# Design review: a minibinder against a SnoaL-like domain protein

The target was a SnoaL-like domain protein from Gammaproteobacteria.

Target sequence: MTDQIDTADHILELERMTSRLLATGDVDKMMEYMAEDVKLLNPGMELLVGNHHEKEGLEAARDTEGLDMSFQPTGAEISSSGDMAFAYGEISMKLPDGSQQTEKYVTIWRKKHGKWQVVLQARNANE

Starting binder: SEKEERLRKLLEAFAKAMAKILRRAIEALEEGKDPEEVREKARRKLRAVFDMFIYFYERVARRR

All structures and binding effects here were computed with a model, not measured.

## The target's helical edge and flanking loops

Round 1 put valine in place of the binder's Ala17, which grazed the target's Asp63 and Thr64, and asparagine in place of Val49, which rested on the target's Ala60. The predicted outcome was a loss of affinity, so the starting design remained the baseline. No reliable bound structure emerged, leaving the cause unclear.

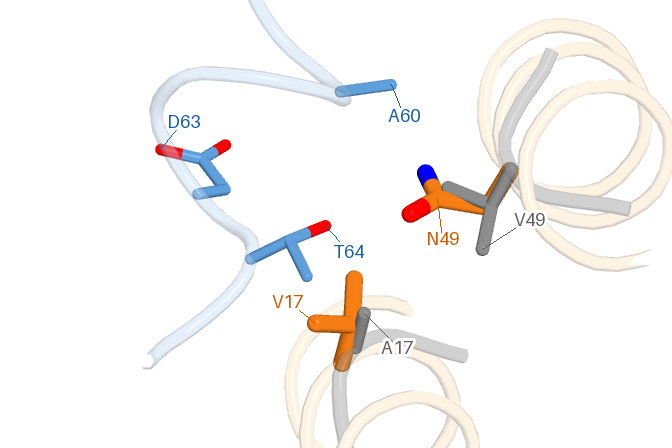
Valine in place of Ala17 and asparagine in place of Val49 near target Ala60, Asp63 and Thr64, with old side chains gray, new ones orange and target residues blue. Each close-up shows one of several predicted models, with close polar atoms joined by dashes; the discussion ignores those that don't recur across predictions.

Round 2 tried isoleucine in place of Phe14, which lay against the target's Thr64, and glutamate in place of Lys20, which brushed the target's Asp63 and Glu65. This binder was predicted to stick less well than the baseline and was dropped. Its placement was uncertain, though glutamate may have been repelled by those acidic neighbors.

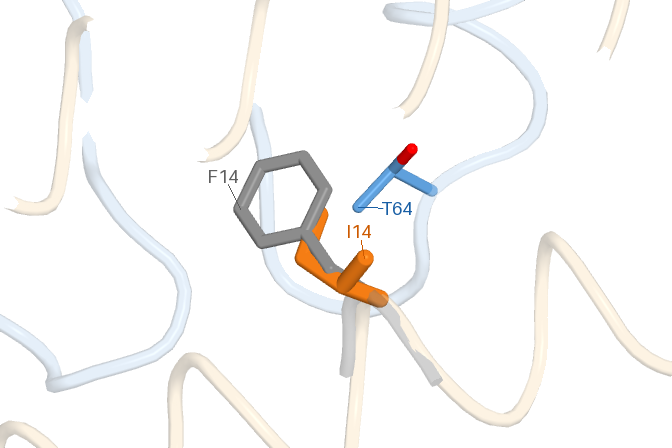
Isoleucine in place of Phe14, beside target Thr64.

Round 3 placed lysine in place of Arg24, a salt-bridge partner of the target's Asp63, and asparagine in place of Ala48, which sat against the target's Glu56. The pair appeared to impair modelled binding and was discarded. The complex could not be modelled confidently. Since lysine kept the charge, crowding by asparagine was one possible explanation.

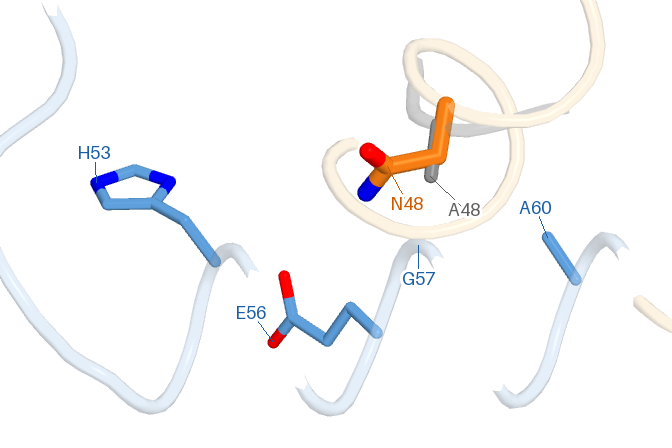
Asparagine in place of Ala48, among target His53, Glu56, Gly57 and Ala60.

Round 4 introduced serine in place of Lys20, at the fringe of the target's Asp63 and Glu65, and glutamine in place of Tyr55, which touched the target's Pro43 and hydrogen-bonded to its Glu103. The outcome was no real change in predicted binding, and the baseline stood. Serine made no lasting contact. Glutamine kept Pro43 and bonded to the target's Arg123 instead, while the binder's Arg59 picked up Glu103, so one polar network may have replaced another.

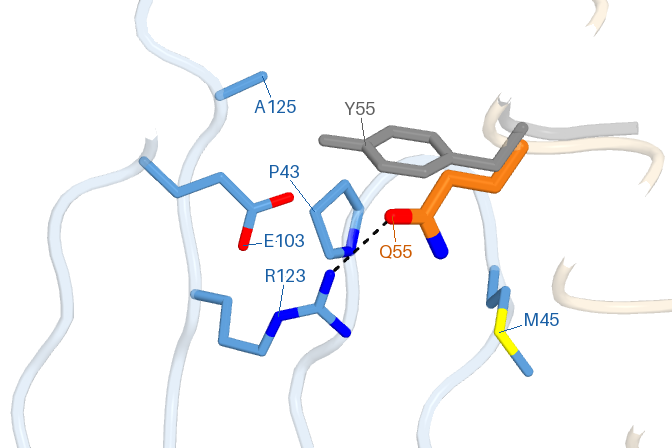
Glutamine in place of Tyr55, with target Pro43, Glu103 and Arg123.

Round 5 used methionine in place of Leu10, which leaned on the target's Pro96 and Asp97, and tyrosine in place of Asp51, which met the target's Met45. Predicted affinity fell, and neither edit was kept. With no dependable model of the complex, the loss went unexplained.

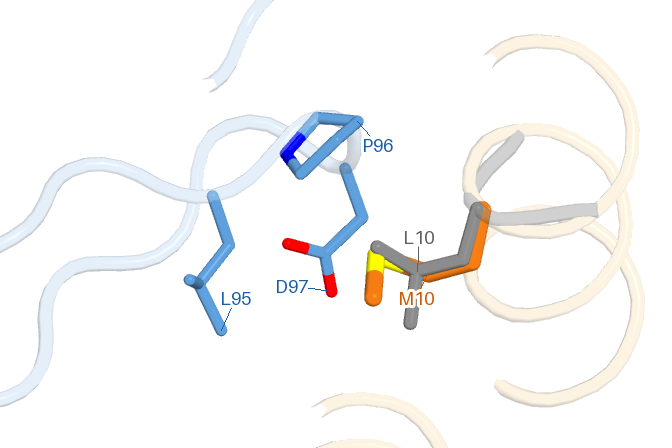
Methionine in place of Leu10, near target Leu95, Pro96 and Asp97.

Round 6 put tyrosine in place of both Arg44 and Arg47, which formed salt bridges with the target's Glu56 and Glu46, respectively. The resulting binder was expected to hold on less well, so the baseline stayed. It found no convincing position, perhaps because two positive charges had been removed opposite an acidic surface.

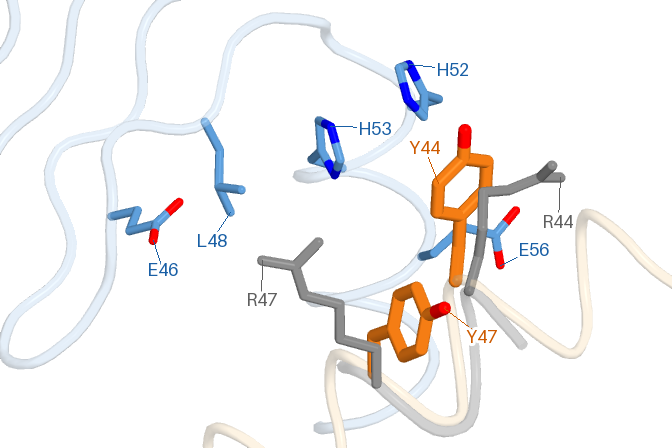
Tyrosines in place of Arg44 and Arg47, near target Glu46, His52 and Glu56.

## Across the target's helix and strands

Round 7 tried asparagine in place of Arg6, which touched the target's Asp97, and tryptophan in place of Met52, which lay on the target's Ala60, Ala61 and Leu67. The edits appeared to have little effect on computed binding and were not retained. Asparagine kept Asp97. Tryptophan traded Leu67 for the target's Met69, Met93 and Arg123 and bonded to its Gly57 backbone, but the binder's Arg47 and Arg59 lost their salt bridges, possibly cancelling any benefit.

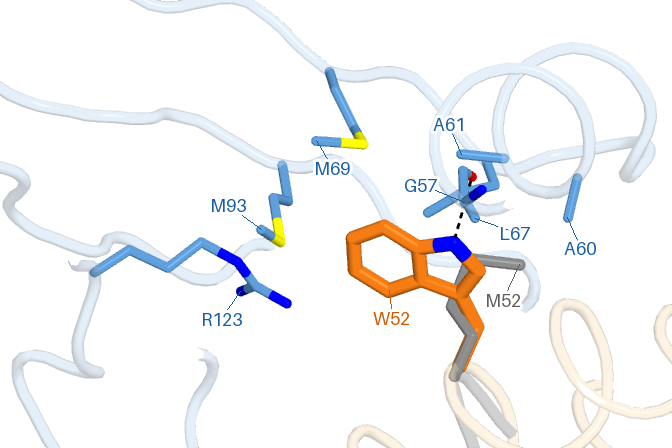
Tryptophan in place of Met52, among target Gly57, Ala60, Ala61, Met69, Met93 and Arg123.

Round 8 introduced leucine in place of Ala17, which scarcely reached the target's Asp63 and Thr64, and phenylalanine in place of Arg59, which touched the target's Gln101 and paired with its Glu127. The outcome was a large gain in predicted binding, and this design became the baseline. Leucine settled against the target's Ala60, Asp63 and Thr64. Phenylalanine covered the target's Leu95, Gln100 and Gln101, and the binder's Tyr55 gained packing and a hydrogen bond with Gln101. Burying more nonpolar surface probably outweighed the salt bridges lost at binder positions 44 and 59, though the two edits' shares could not be separated.

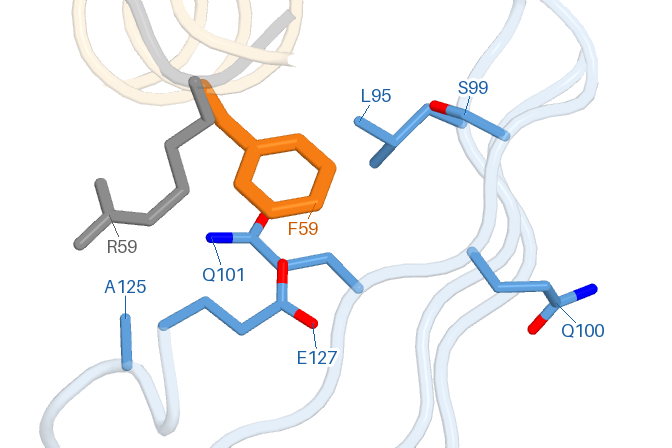
Phenylalanine in place of Arg59, with target Leu95, Gln100, Gln101 and Glu127.

Round 9 placed isoleucine in place of Lys16, which formed a salt bridge with the target's Glu65, and tyrosine in place of Leu17, which contacted the target's Ala60, Asp63 and Thr64. The prediction was lower affinity, and both edits were rejected. Isoleucine had no stable partner, and tyrosine lost Thr64. The missing charge pair or a poorer fit of the ring could each have been responsible.

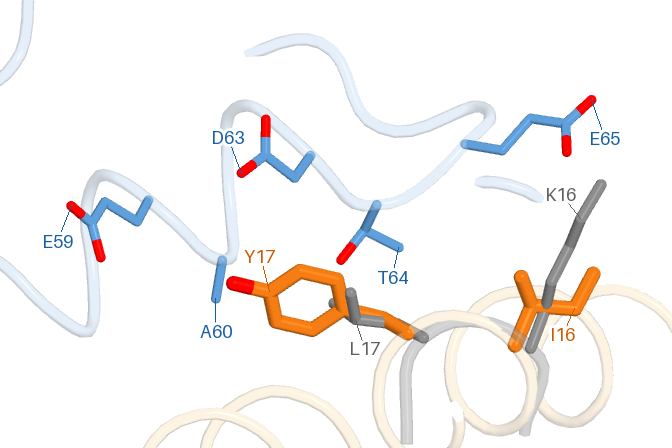
Tyrosine in place of Leu17 and isoleucine in place of Lys16, facing target Ala60, Asp63, Thr64 and Glu65.

## Around the target's Pro96 loop and Gln101 strand

Round 10 used isoleucine in place of Lys9, which touched the target's Asp97, and alanine in place of Val49, by then only skimming the target's Ala60. This binder was predicted to stick better and became the baseline. Isoleucine reached the target's Pro96 as well as Asp97, while alanine remained marginal. A nonpolar side chain against the proline ring was the likelier source of the gain, although neither edit was tested alone.

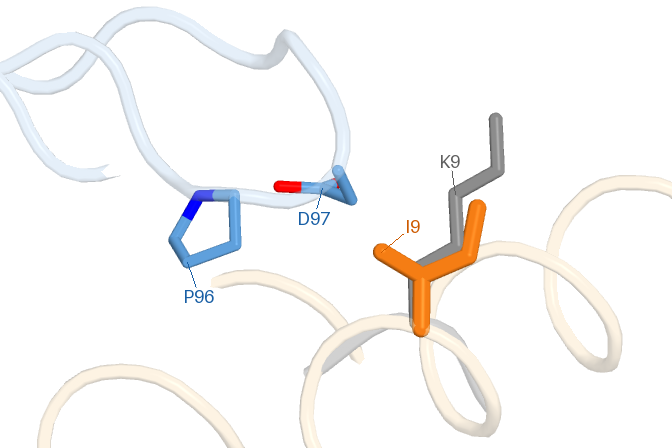
Isoleucine in place of Lys9, beside target Pro96 and Asp97.

Round 11 put valine in place of Leu10, which rested on the target's Pro96, and glutamine in place of Phe59, which covered the target's Leu95, Gln100 and Gln101. The edits appeared to weaken modelled binding and were set aside. Valine hardly reached the loop. Glutamine hydrogen-bonded to Gln101 but gave up the other two residues, and the binder's Tyr55 stopped packing against Gln101. New polar contacts apparently could not make up for the lost packing.

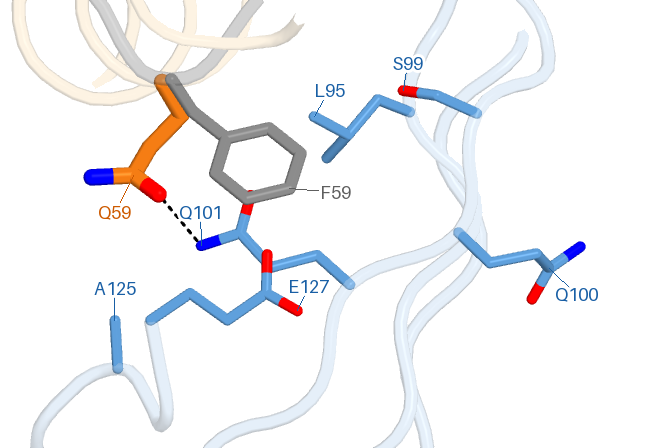
Glutamine in place of Phe59, near target Leu95, Gln100 and Gln101.

Round 12 tried asparagine in place of Asp51, which touched the target's Met45, and glutamine in place of Arg63, which paired with the target's Glu127. The computed outcome was essentially unchanged binding, so the baseline held. Asparagine kept Met45, glutamine only brushed Glu127, and the binder's Arg6 gained a salt bridge with the target's Asp97. The Glu127 bridge thus seemed replaceable.

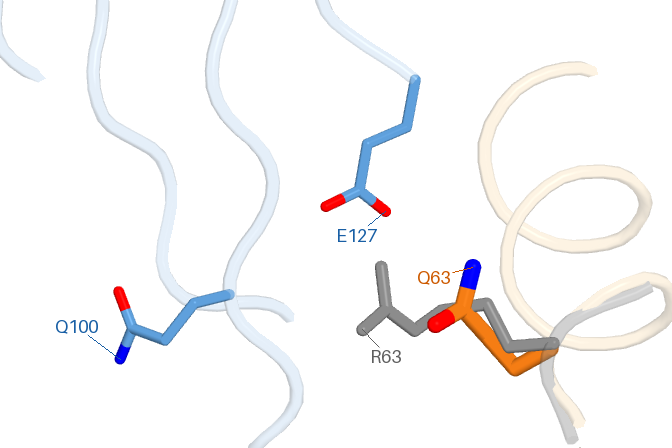
Glutamine in place of Arg63, near target Gln100 and Glu127.

Round 13 introduced tyrosine in place of Arg6, which contacted the target's Asp97, and histidine in place of Ala13, which sat against the target's Pro96. Predicted affinity dropped sharply, and the pair was discarded. No trustworthy complex was obtained. An imidazole ring may not have fitted where a methyl group met the proline, but the tyrosine could not be excluded.

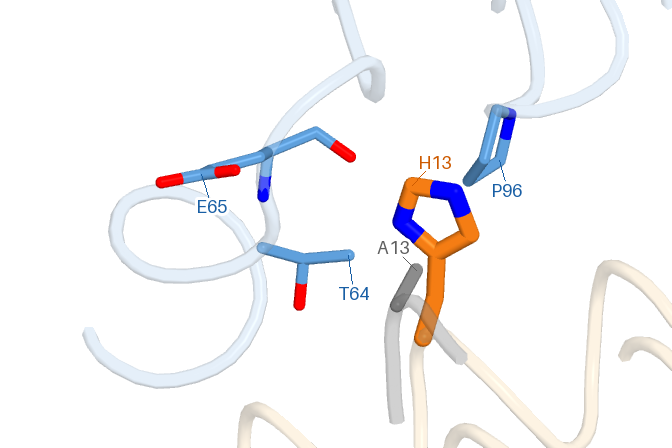
Histidine in place of Ala13, near target Thr64, Glu65 and Pro96.

Round 14 placed leucine in place of Met52, which lay on the target's Ala60 and Ala61, and glutamine in place of Phe59, which spanned the target's Leu95, Gln100 and Gln101. This binder was expected to stick less well and was not kept. Leucine preserved both alanine contacts, whereas glutamine retained only Gln101, pointing to the missing ring as the probable cause.

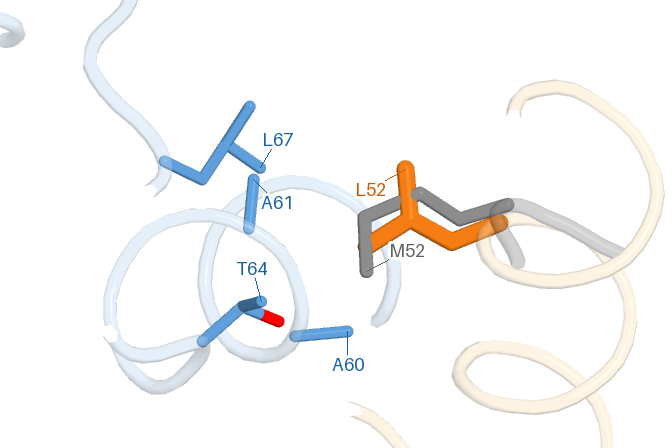
Leucine in place of Met52, with target Ala60, Ala61 and Leu67.

Round 15 combined valine in place of Leu10, the neighbor of the target's Pro96, with arginine in place of Phe59, the cover for the target's Leu95, Gln100 and Gln101. The combination appeared to impair predicted binding, leaving the baseline unchanged. Valine touched the target's Asp97 instead of Pro96. Arginine bonded to Gln101 and paired with the target's Glu127 but left Leu95, and the binder's Tyr55 again lost its packing on Gln101. Nonpolar coverage seemed to matter more here than charge pairing.

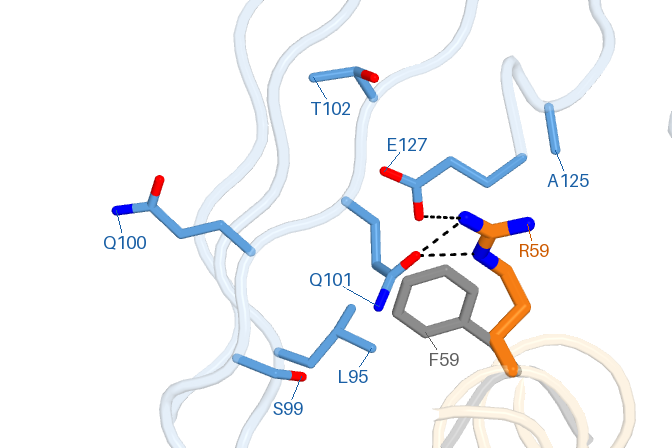
Arginine in place of Phe59, with target Leu95, Gln100, Gln101 and Glu127.

## The target's nonpolar patch and acidic rim

Round 16 used leucine in place of Met52, which contacted the target's Ala60 and Ala61, and valine in place of Phe56, which nestled against the target's Leu67, Met93 and Leu95. The outcome was no appreciable change in predicted binding, and the baseline remained. Valine kept only Leu95, but leucine added Leu67, perhaps compensating. Leucine's being tolerated here strengthened the suspicion that glutamine had caused the loss in round 14.

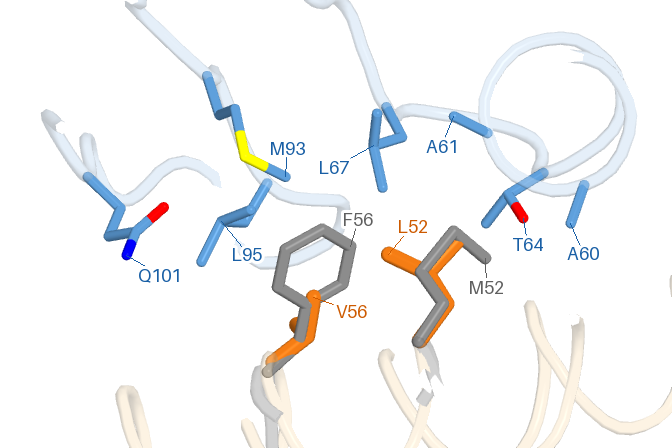
Leucine in place of Met52 and valine in place of Phe56, facing target Ala60, Ala61, Leu67, Met93 and Leu95.

Round 17 put histidine in place of Arg24 and arginine in place of Lys45, whose original side chains formed salt bridges with the target's Asp63 and Glu59, respectively. Predicted affinity stayed about level, and the edits were not adopted. Histidine made no consistent contact and arginine only grazed Glu59, suggesting that these bridges contributed little, as is common for solvent-exposed pairs.

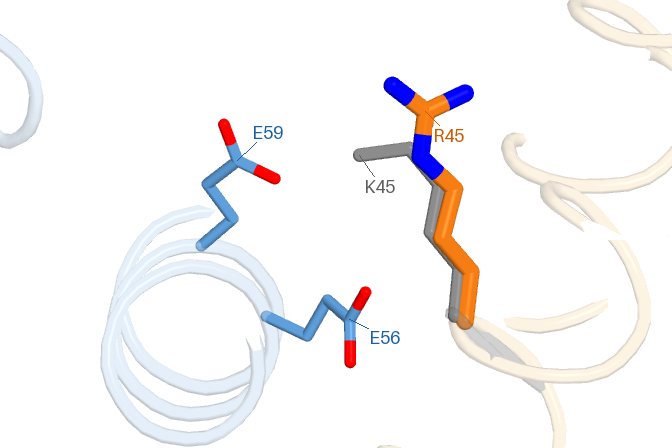
Arginine in place of Lys45, near target Glu56 and Glu59.

Round 18 tried tyrosine in place of both Arg24, the partner of the target's Asp63, and Phe56, which lay against the target's Leu67, Met93 and Leu95. This binder was predicted to stick less well and was dropped. Tyr24 had no persistent contact, while Tyr56 kept the same neighbors. Because losing the Arg24 bridge had been tolerated in round 17, burying a hydroxyl in a nonpolar patch was the more plausible cost.

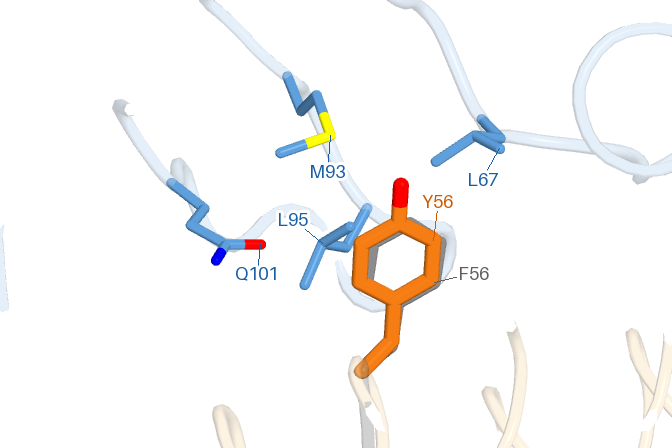
Tyrosine in place of Phe56, among target Leu67, Met93 and Leu95.

## What this target wants from a binder

The best design came from round 10 and carried Ile9, Leu17, Ala49 and Phe59. Its interface was modelled confidently, and its predicted binding was far better than the starting design's.

Final binder: SEKEERLRILLEAFAKLMAKILRRAIEALEEGKDPEEVREKARRKLRAAFDMFIYFYEFVARRR

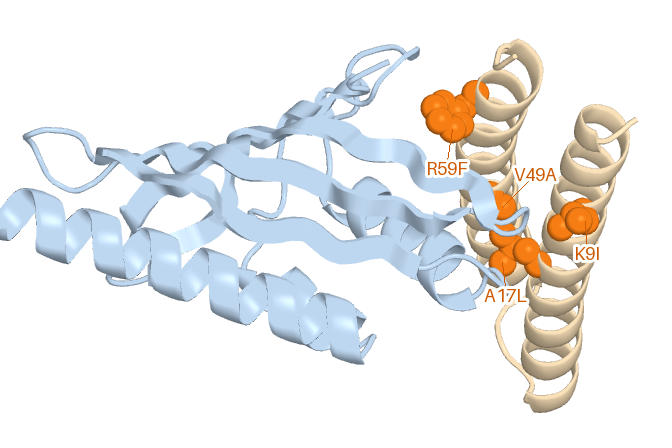
The whole final complex, with the target pale blue, the binder pale orange and side chains that differ from the start as orange spheres.

The predictions favored nonpolar packing in three areas, although every edit was tested in a pair. On the target's Leu95, Gln100 and Gln101, they most consistently favored phenylalanine at binder position 59, with the binder's Tyr55 supplying hydrogen bonds nearby. At the target's Pro96, they favored isoleucine at position 9, leucine at 10 and a small alanine at 13. Along the target's Ala60 and Asp63, they favored leucine at position 17.

Between these areas, binder positions 52 and 56 suited hydrophobic side chains, with some freedom in size. The salt bridges from the binder's Arg24, Lys45 and Arg63 looked dispensable, while Lys16 and the Arg44 and Arg47 pair were safer retained. The predictions argued against polar residues at position 59, tyrosine at 17 or 56, and shortening Leu10. More tentatively, they also disfavored enlarging Ala13 or Ala48 and placing a negative charge at position 20, opposite the target's acidic rim.